**Side-Chain Chemistry at a Helical Face of a Colicin D Immunity Protein Domain**

The target is a colicin D immunity protein domain-containing protein from Pseudomonadota; immunity proteins of this kind protect colicin-producing bacteria from their own toxin. The site poses a mixed chemical problem. One target helix offers an apolar strip, Val7, Val11, Leu14 and Leu18, flanked by Arg8, Arg10, His15, His19 and Glu22. A second helix sets Ile57 and Leu61 among the acids Glu53, Glu56 and Glu60. A binder must cover the apolar surface without stranding the charges around it.

Target sequence: MMFNQEVRKRVTDLHIFLHKAERYLPECDDGDAFVTMVFDHFETKPQFLSNEECEEILLELWKAYKEGRLD

The binder is a 90-residue miniprotein whose first two helices carry all the edits below. Structures and binding effects alike are computed, judged by a model in silico rather than measured. The starting design has no reliable predicted placement on the target, so its contacts are unknown.

Starting binder sequence: MSRRRRRRRRRRRRRRRRRRRRLSGARRYYRLMLLLLYAFSRRDPELFYYFADRIDEAYEAALGAPNPEERLARLFARFTEMLERFRAAA

Backbone model:
Amino acid sequence: MMFNQEVRKRVTDLHIFLHKAERYLPECDDGDAFVTMVFDHFETKPQFLSNEECEEILLELWKAYKEGRLD
Amino acid sequence: MSRRRRRRRRRRRRRRRRRRRRLSGARRYYRLMLLLLYAFSRRDPELFYYFADRIDEAYEAALGAPNPEERLARLFARFTEMLERFRAAA
């Protein structure tokens, strides 16, 4: 067992979630559509985040995308 | 001409919720740092995990200290500066 196992799981879950979610960014017209698209296609979310927290981070990802900060 | 409803009671509750956000503010800085790290390290997962571990350790330490939100706000500013320096060096 790695002694940072819980930390590793949280950051791994978030990384996977964001990486899969970003595939939908070019397909959406606005942040609300992006959040809906992600929740409609994903059965899981990072367990350490509430649904509201996941929505907030997805909206921030959308903002970064629109501002050109993801390239 | 009486109105049956007291509309003002429902509006007052929403304004008081902001006062209890001090600890959630610390958690918000934590999420923002992880998101910025993700955006910075999209092509280098090892970089993400290395700095994410450092951010998580700092978050846990801040929760044990006085004024965790203020402590994390300062860390966020230093983290942003560090990322800009890495970007400029590339």

1. The first mutant combines Arg27→Lys and Tyr30→Trp, both in binder helix 1, and is predicted to be damaging relative to the starting design. Lysine keeps the positive charge and tryptophan keeps an aromatic ring, so neither edit changes the basic character of its position. With no dependable pose before or after, the contacts cannot explain the loss, and the starting design is retained.

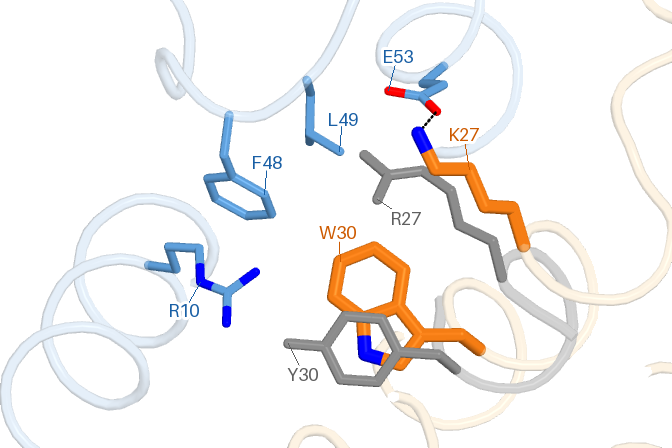
Binder edits Arg27→Lys and Tyr30→Trp, old side chains gray and new ones orange, with target Arg10, Phe48, Leu49 and Glu53 in blue. Here and below, any dashes link polar atoms that lie close in one sampled model; the description keeps to bonds found in a majority of the models.

2. Tyr38→Phe, also in binder helix 1, is predicted to be damaging and is not kept. The edit removes only a hydroxyl, leaving the ring. Lost hydrogen-bonding capacity is a possible reason, but the model still places neither version confidently, so no contact supports it yet.

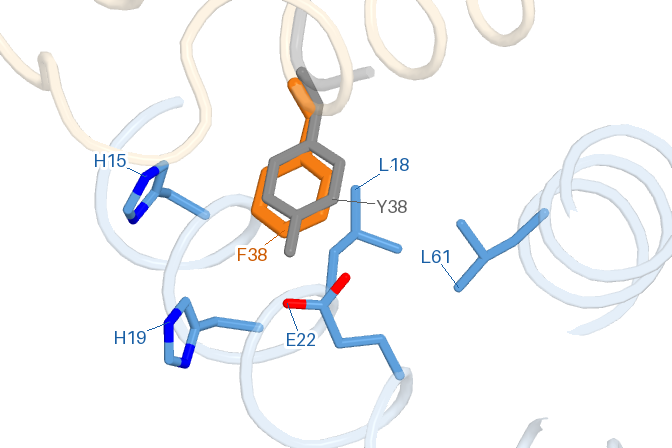
Binder edit Tyr38→Phe, with target His15, Leu18, His19, Glu22 and Leu61.

3. Arg42→Glu in helix 1 is paired with Ala52→Lys in helix 2, and the mutant is expected to be damaging. The first edit reverses a charge; the second puts a long, charged chain where a small apolar one was. Either could matter, but the pair does not separate them and no trustworthy pose shows their surroundings. The starting design stands.

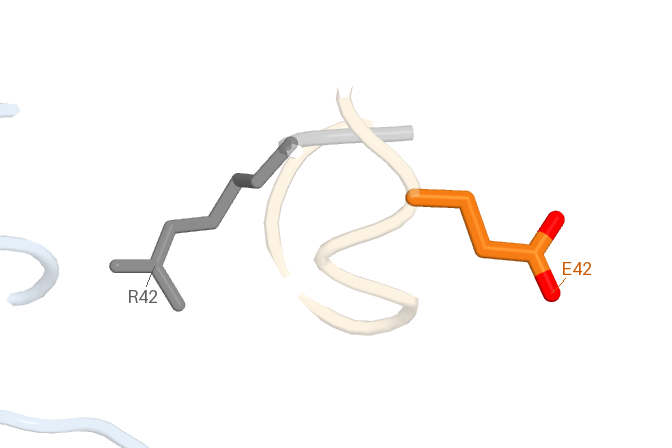
Binder edit Arg42→Glu, with the old binder laid onto the new pose; no target residue is close enough to be drawn.

4. Leu35→His, in binder helix 1, is again predicted to be damaging, and the leucine stays. The edit exchanges an apolar side chain for a polar ring, which would suit an apolar neighborhood poorly. That remains an inference, since the binder's placement is still uncertain.

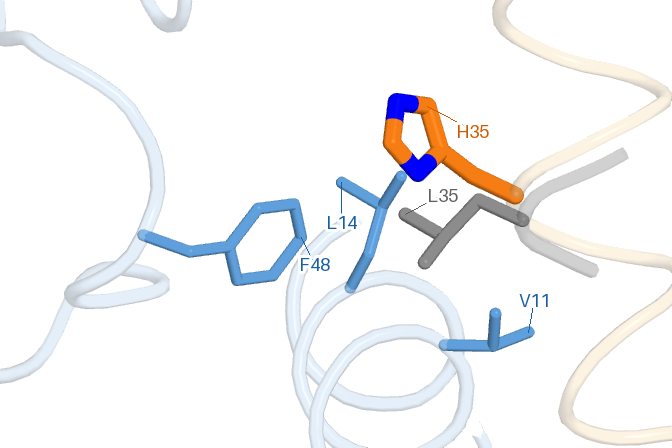
Binder edit Leu35→His, with the old binder laid onto the new pose and target Val11, Leu14 and Phe48 shown.

5. Phe48→Tyr and Asp53→Leu, both in binder helix 2, together are predicted to be advantageous by a large margin, and both are carried forward. A confident pose now appears. Binder Tyr48 lies against target Val11 and His15, and its side chain hydrogen-bonds to the backbone of Val11. Binder Leu53 sits against target Phe3, Val7, Arg8 and Val11, a largely apolar patch that probably suits leucine better than a charged aspartate. The gain belongs to the pair; neither edit is tested alone.

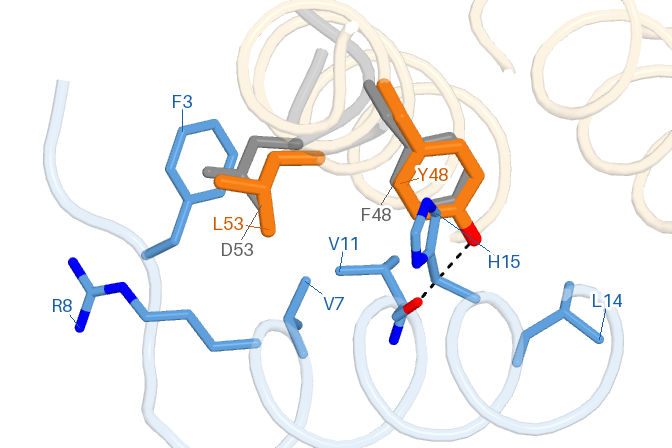
Binder edits Phe48→Tyr and Asp53→Leu, with target Phe3, Val7, Arg8, Val11, Leu14 and His15.

6. Arg8→Asp in helix 1 and Ala52→Met in helix 2 make a mutant predicted to be strongly damaging against the best design so far. The confident pose disappears. Before the edits, binder Arg8 has no lasting contact with the target, while Ala52 rests against target Val11. Methionine may be too large for that place, but the charge reversal at position 8 is not excluded as the cause. Neither edit is kept.

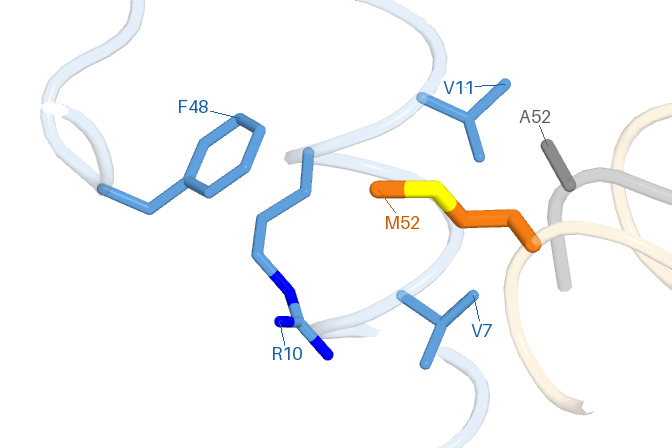
Binder edit Ala52→Met, with target Val7, Arg10, Val11 and Phe48.

7. The next mutant carries Arg12→Glu in helix 1 and Glu60→Asp in helix 2, and is predicted to be damaging to a large degree. Binder Arg12 makes no stable contact beforehand, whereas Glu60 forms a salt bridge with target Arg10. Aspartate keeps the charge on a shorter side chain, which may weaken that pairing. The confident pose is lost, the two edits remain entangled, and both are dropped.

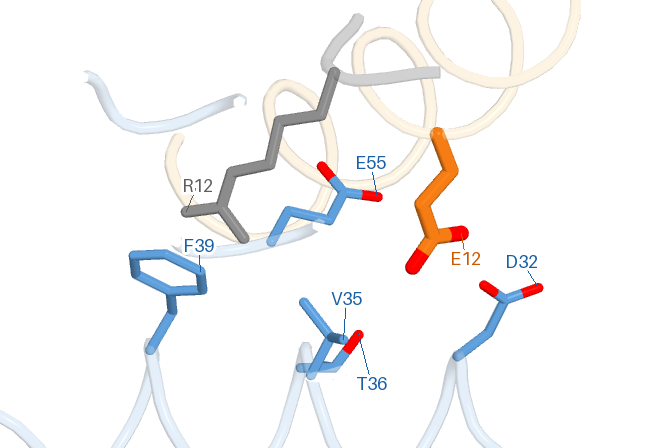
Binder edit Arg12→Glu, laid onto the earlier design's pose, with target Asp32, Val35, Thr36, Phe39 and Glu55.

8. Arg19→Lys, in binder helix 1, is predicted to be severely damaging, so arginine remains. It forms a salt bridge with target Glu52 and lies against it. Lysine carries the same charge, so charge alone does not account for the collapse of the pose, and the contacts offer no fuller explanation.

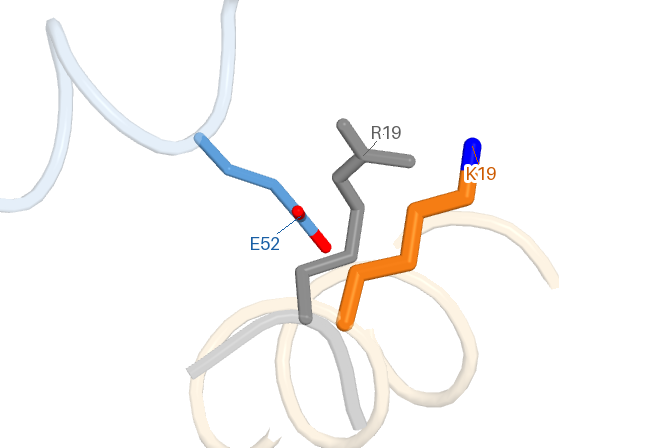
Binder edit Arg19→Lys, laid onto the earlier design's pose, with target Glu52.

9. In helix 1, Leu35→Tyr is predicted to be highly damaging. The binder's leucine nestles against target Ile57, Glu60 and Leu61, and no reliable pose survives its replacement. Tyrosine is bulkier and adds a polar hydroxyl; like histidine before it, it makes this position more polar, which may be the problem. The best design so far keeps Leu35.

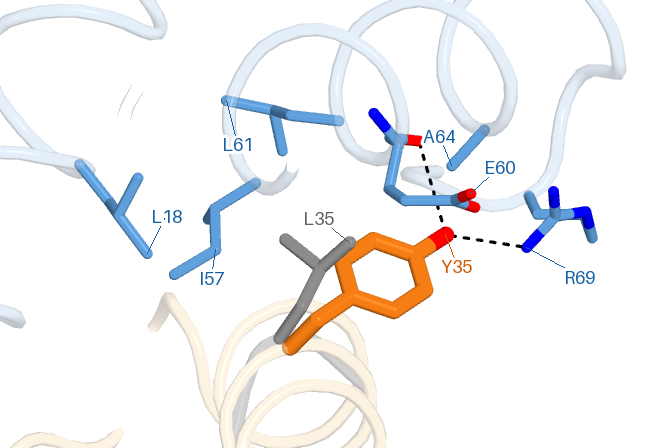
Binder edit Leu35→Tyr, with target Leu18, Ile57, Glu60, Leu61, Ala64 and Arg69.

10. Arg15→Lys and Arg27→Phe, both in helix 1, give a mutant predicted to be heavily damaging. Arg15 has no persistent contact with the target. Arg27, in contrast, forms a salt bridge with target Glu53, and its side chain hydrogen-bonds to the backbone of Phe48. Phenylalanine can supply neither interaction, a plausible reason for the lost pose, although the paired edit leaves doubt. Both arginines stay.

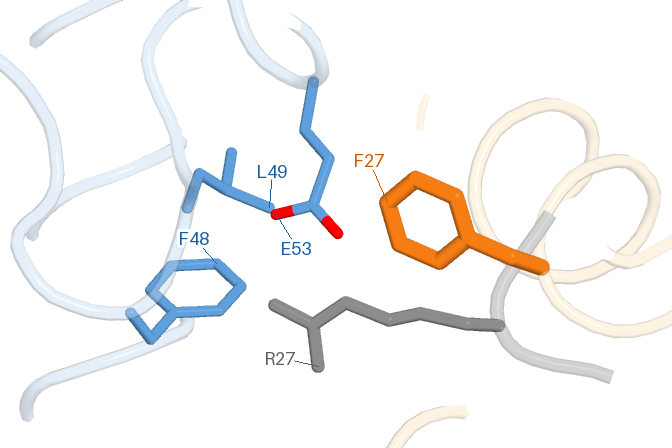
Binder edit Arg27→Phe, with target Phe48, Leu49 and Glu53.

11. Glu60→Asp is now made alone in helix 2, and is predicted to be damaging by a wide margin. This single edit is enough to lose the confident pose and, with it, the salt bridge to target Arg10. Since the charge is unchanged, the shorter side chain is the likely difference. Glu60 is retained.

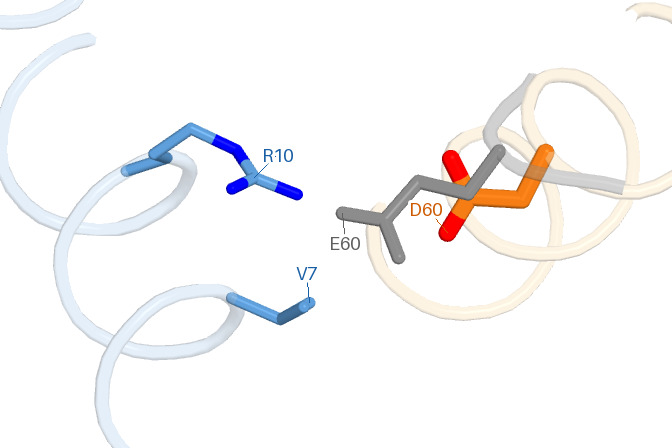
Binder edit Glu60→Asp, with target Val7 and Arg10.

12. Arg27→Ile joins Leu35→Tyr in helix 1, and this mutant too is predicted to be strongly damaging. The isoleucine cannot replace Arg27's salt bridge to target Glu53, while tyrosine again displaces the leucine beside target Ile57, Glu60 and Leu61. Leu35→Tyr already suffices to lose the pose alone, so the share due to position 27 is unknown. Neither edit advances.

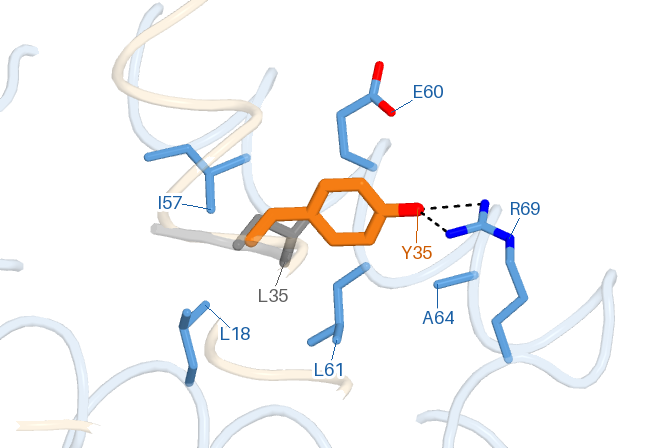
Binder edit Leu35→Tyr, from the mutant that also carries Arg27→Ile, with target Leu18, Ile57, Glu60, Leu61, Ala64 and Arg69.

13. Arg27→His and Tyr38→Glu, in helix 1, are together predicted to be greatly damaging, and are discarded. Binder Tyr38 sits among target His15, Leu18, His19 and Glu22, with side-chain hydrogen bonds to Glu22 and to the backbone of His19. Glutamate would bring a negative charge towards Glu22, a likely repulsion. The simultaneous change at Arg27 prevents a firm assignment.

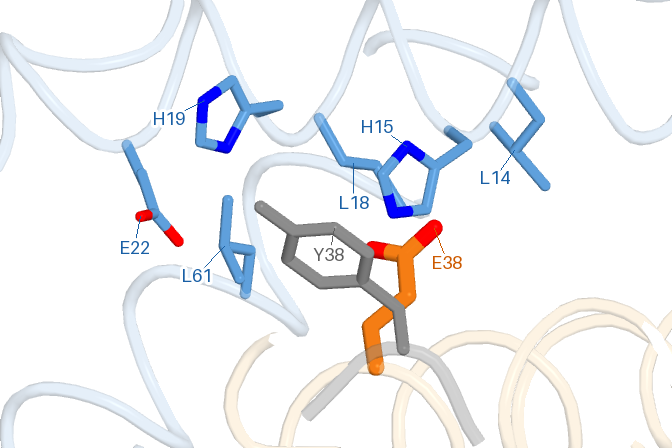
Binder edit Tyr38→Glu, laid onto the earlier design's pose, with target Leu14, His15, Leu18, His19, Glu22 and Leu61.

14. Leu32→Arg, in binder helix 1, is predicted to be advantageous by a large margin, and is carried forward. Leucine lies against target Glu60; arginine touches that acid only lightly, though its positive charge should suit the acidic surroundings better. Binder Leu23 also gains a contact with target Glu53. These modest changes do not fully explain so large an effect.

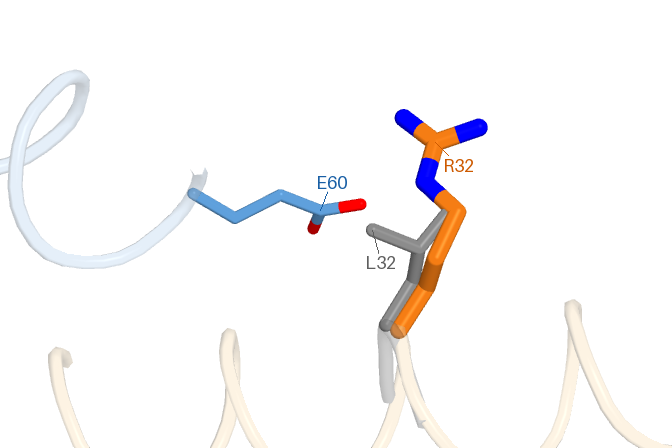
Binder edit Leu32→Arg, with target Glu60.

15. Leu34→Met and Ser41→Arg, both in helix 1, are together predicted to be advantageous, and both enter the best design so far. Met34 preserves the contact with target Leu14, while Arg41 gains a salt bridge with target Glu22 where serine had no steady partner. That opposite-charge pairing may help, but the pose also shifts: binder Tyr48 now hydrogen-bonds to target His15, and Arg31 gives up its contact with Leu49. The gain cannot be divided between the edits.

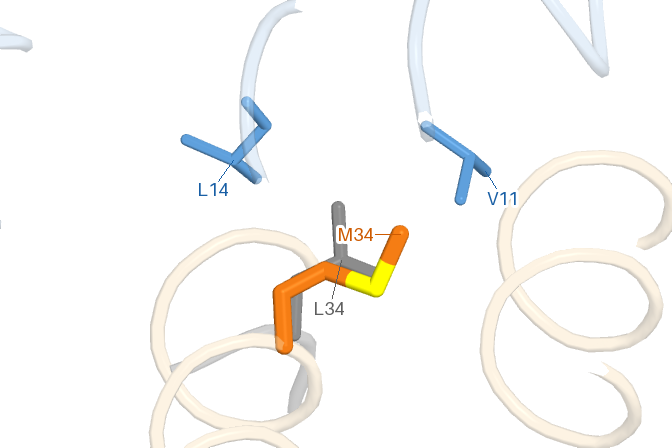
Binder edit Leu34→Met, with target Val11 and Leu14.

16. Arg31→Phe, in helix 1, is predicted to be tolerated, with essentially no change, so the best design so far keeps arginine. Arg31 forms salt bridges with target Glu53 and Glu56. Phenylalanine abandons them but spreads over Leu49, Glu53, Glu56 and Ile57. Apolar contact probably offsets the lost charge pairing.

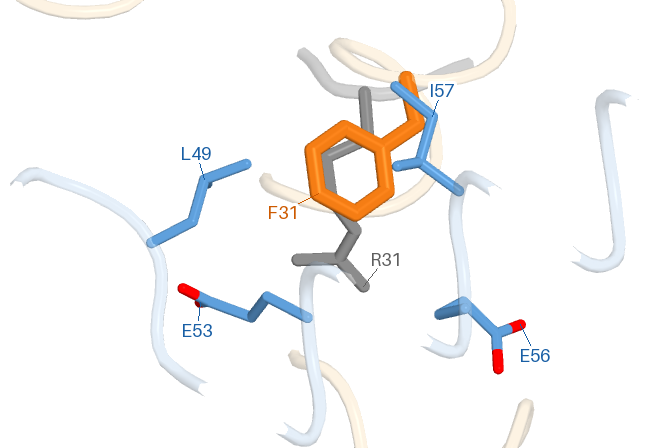
Binder edit Arg31→Phe, with target Leu49, Glu53, Glu56 and Ile57.

17. Ala39→Met and Arg43→Asn, near the end of helix 1, form a mutant predicted to be markedly damaging. Met39 gains contact with target Ala64, Arg69 and Leu70, while Asn43 loses a faint touch on Asp71. The pose shifts, and binder Tyr38 no longer meets target Glu22 and Leu61. The larger methionine may force this movement, though the paired edits leave the cause open. Neither is adopted.

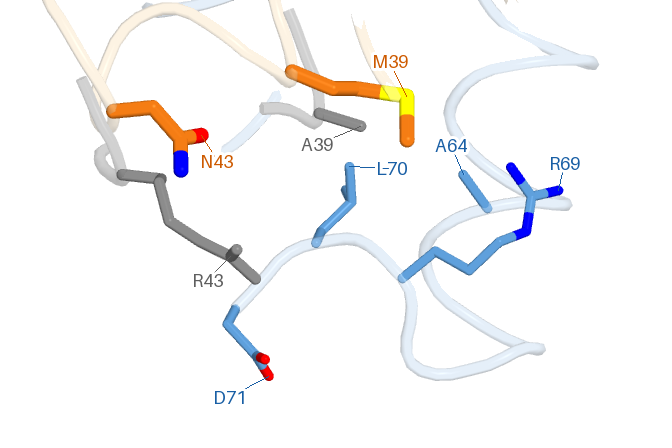
Binder edits Ala39→Met and Arg43→Asn, with target Ala64, Arg69, Leu70 and Asp71.

The best design overall therefore carries Leu32→Arg, Leu34→Met, Ser41→Arg, Phe48→Tyr and Asp53→Leu. It is predicted to be far better than the starting design, with a confident interface.

Final binder sequence: MSRRRRRRRRRRRRRRRRRRRRLSGARRYYRRMMLLLYAFRRRDPELYYYFALRIDEAYEAALGAPNPEERLARLFARFTEMLERFRAAA

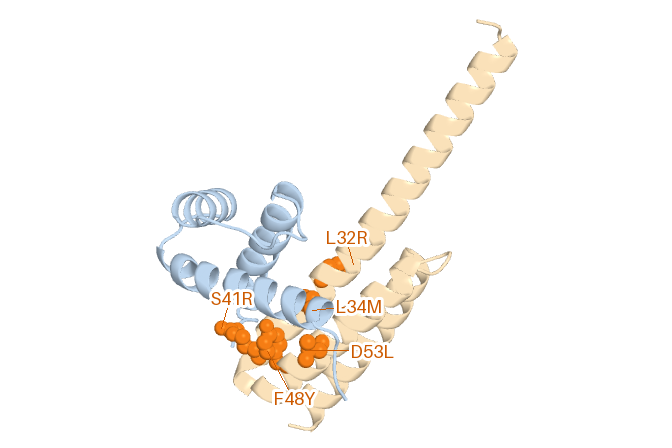
The whole final complex, with the target pale blue, the binder pale orange, and the side chains that differ from the starting design as orange spheres.

What this target wants, as far as the predictions show, is an apolar core framed by matched charges. In binder helix 2, they favor leucine at 53 against Phe3, Val7 and Val11, and tyrosine at 48 beside His15, though these two arrive together. Small Ala52 fits against Val11; both larger replacements fail, but only in paired edits. Glu60 is best kept at full length for Arg10, since aspartate fails even alone.

In binder helix 1, the predictions favor leucine at 35, where histidine and tyrosine each fail alone, and tyrosine at 38, where its ring and hydroxyl both find partners. Arginine suits the acidic rim: position 27 faces Glu53, and position 41 faces Glu22. Every replacement of Arg27 fares badly, but never in isolation, and the benefit of Arg41 is not separated from that of Met34. Position 31 is more flexible, accepting arginine or phenylalanine. Arginine at 32 is favored on its own, even though its contact is slight. The choices to avoid are polar substitutes at 35, a shortened acid at 60 and, more tentatively, added bulk at 39 or 52.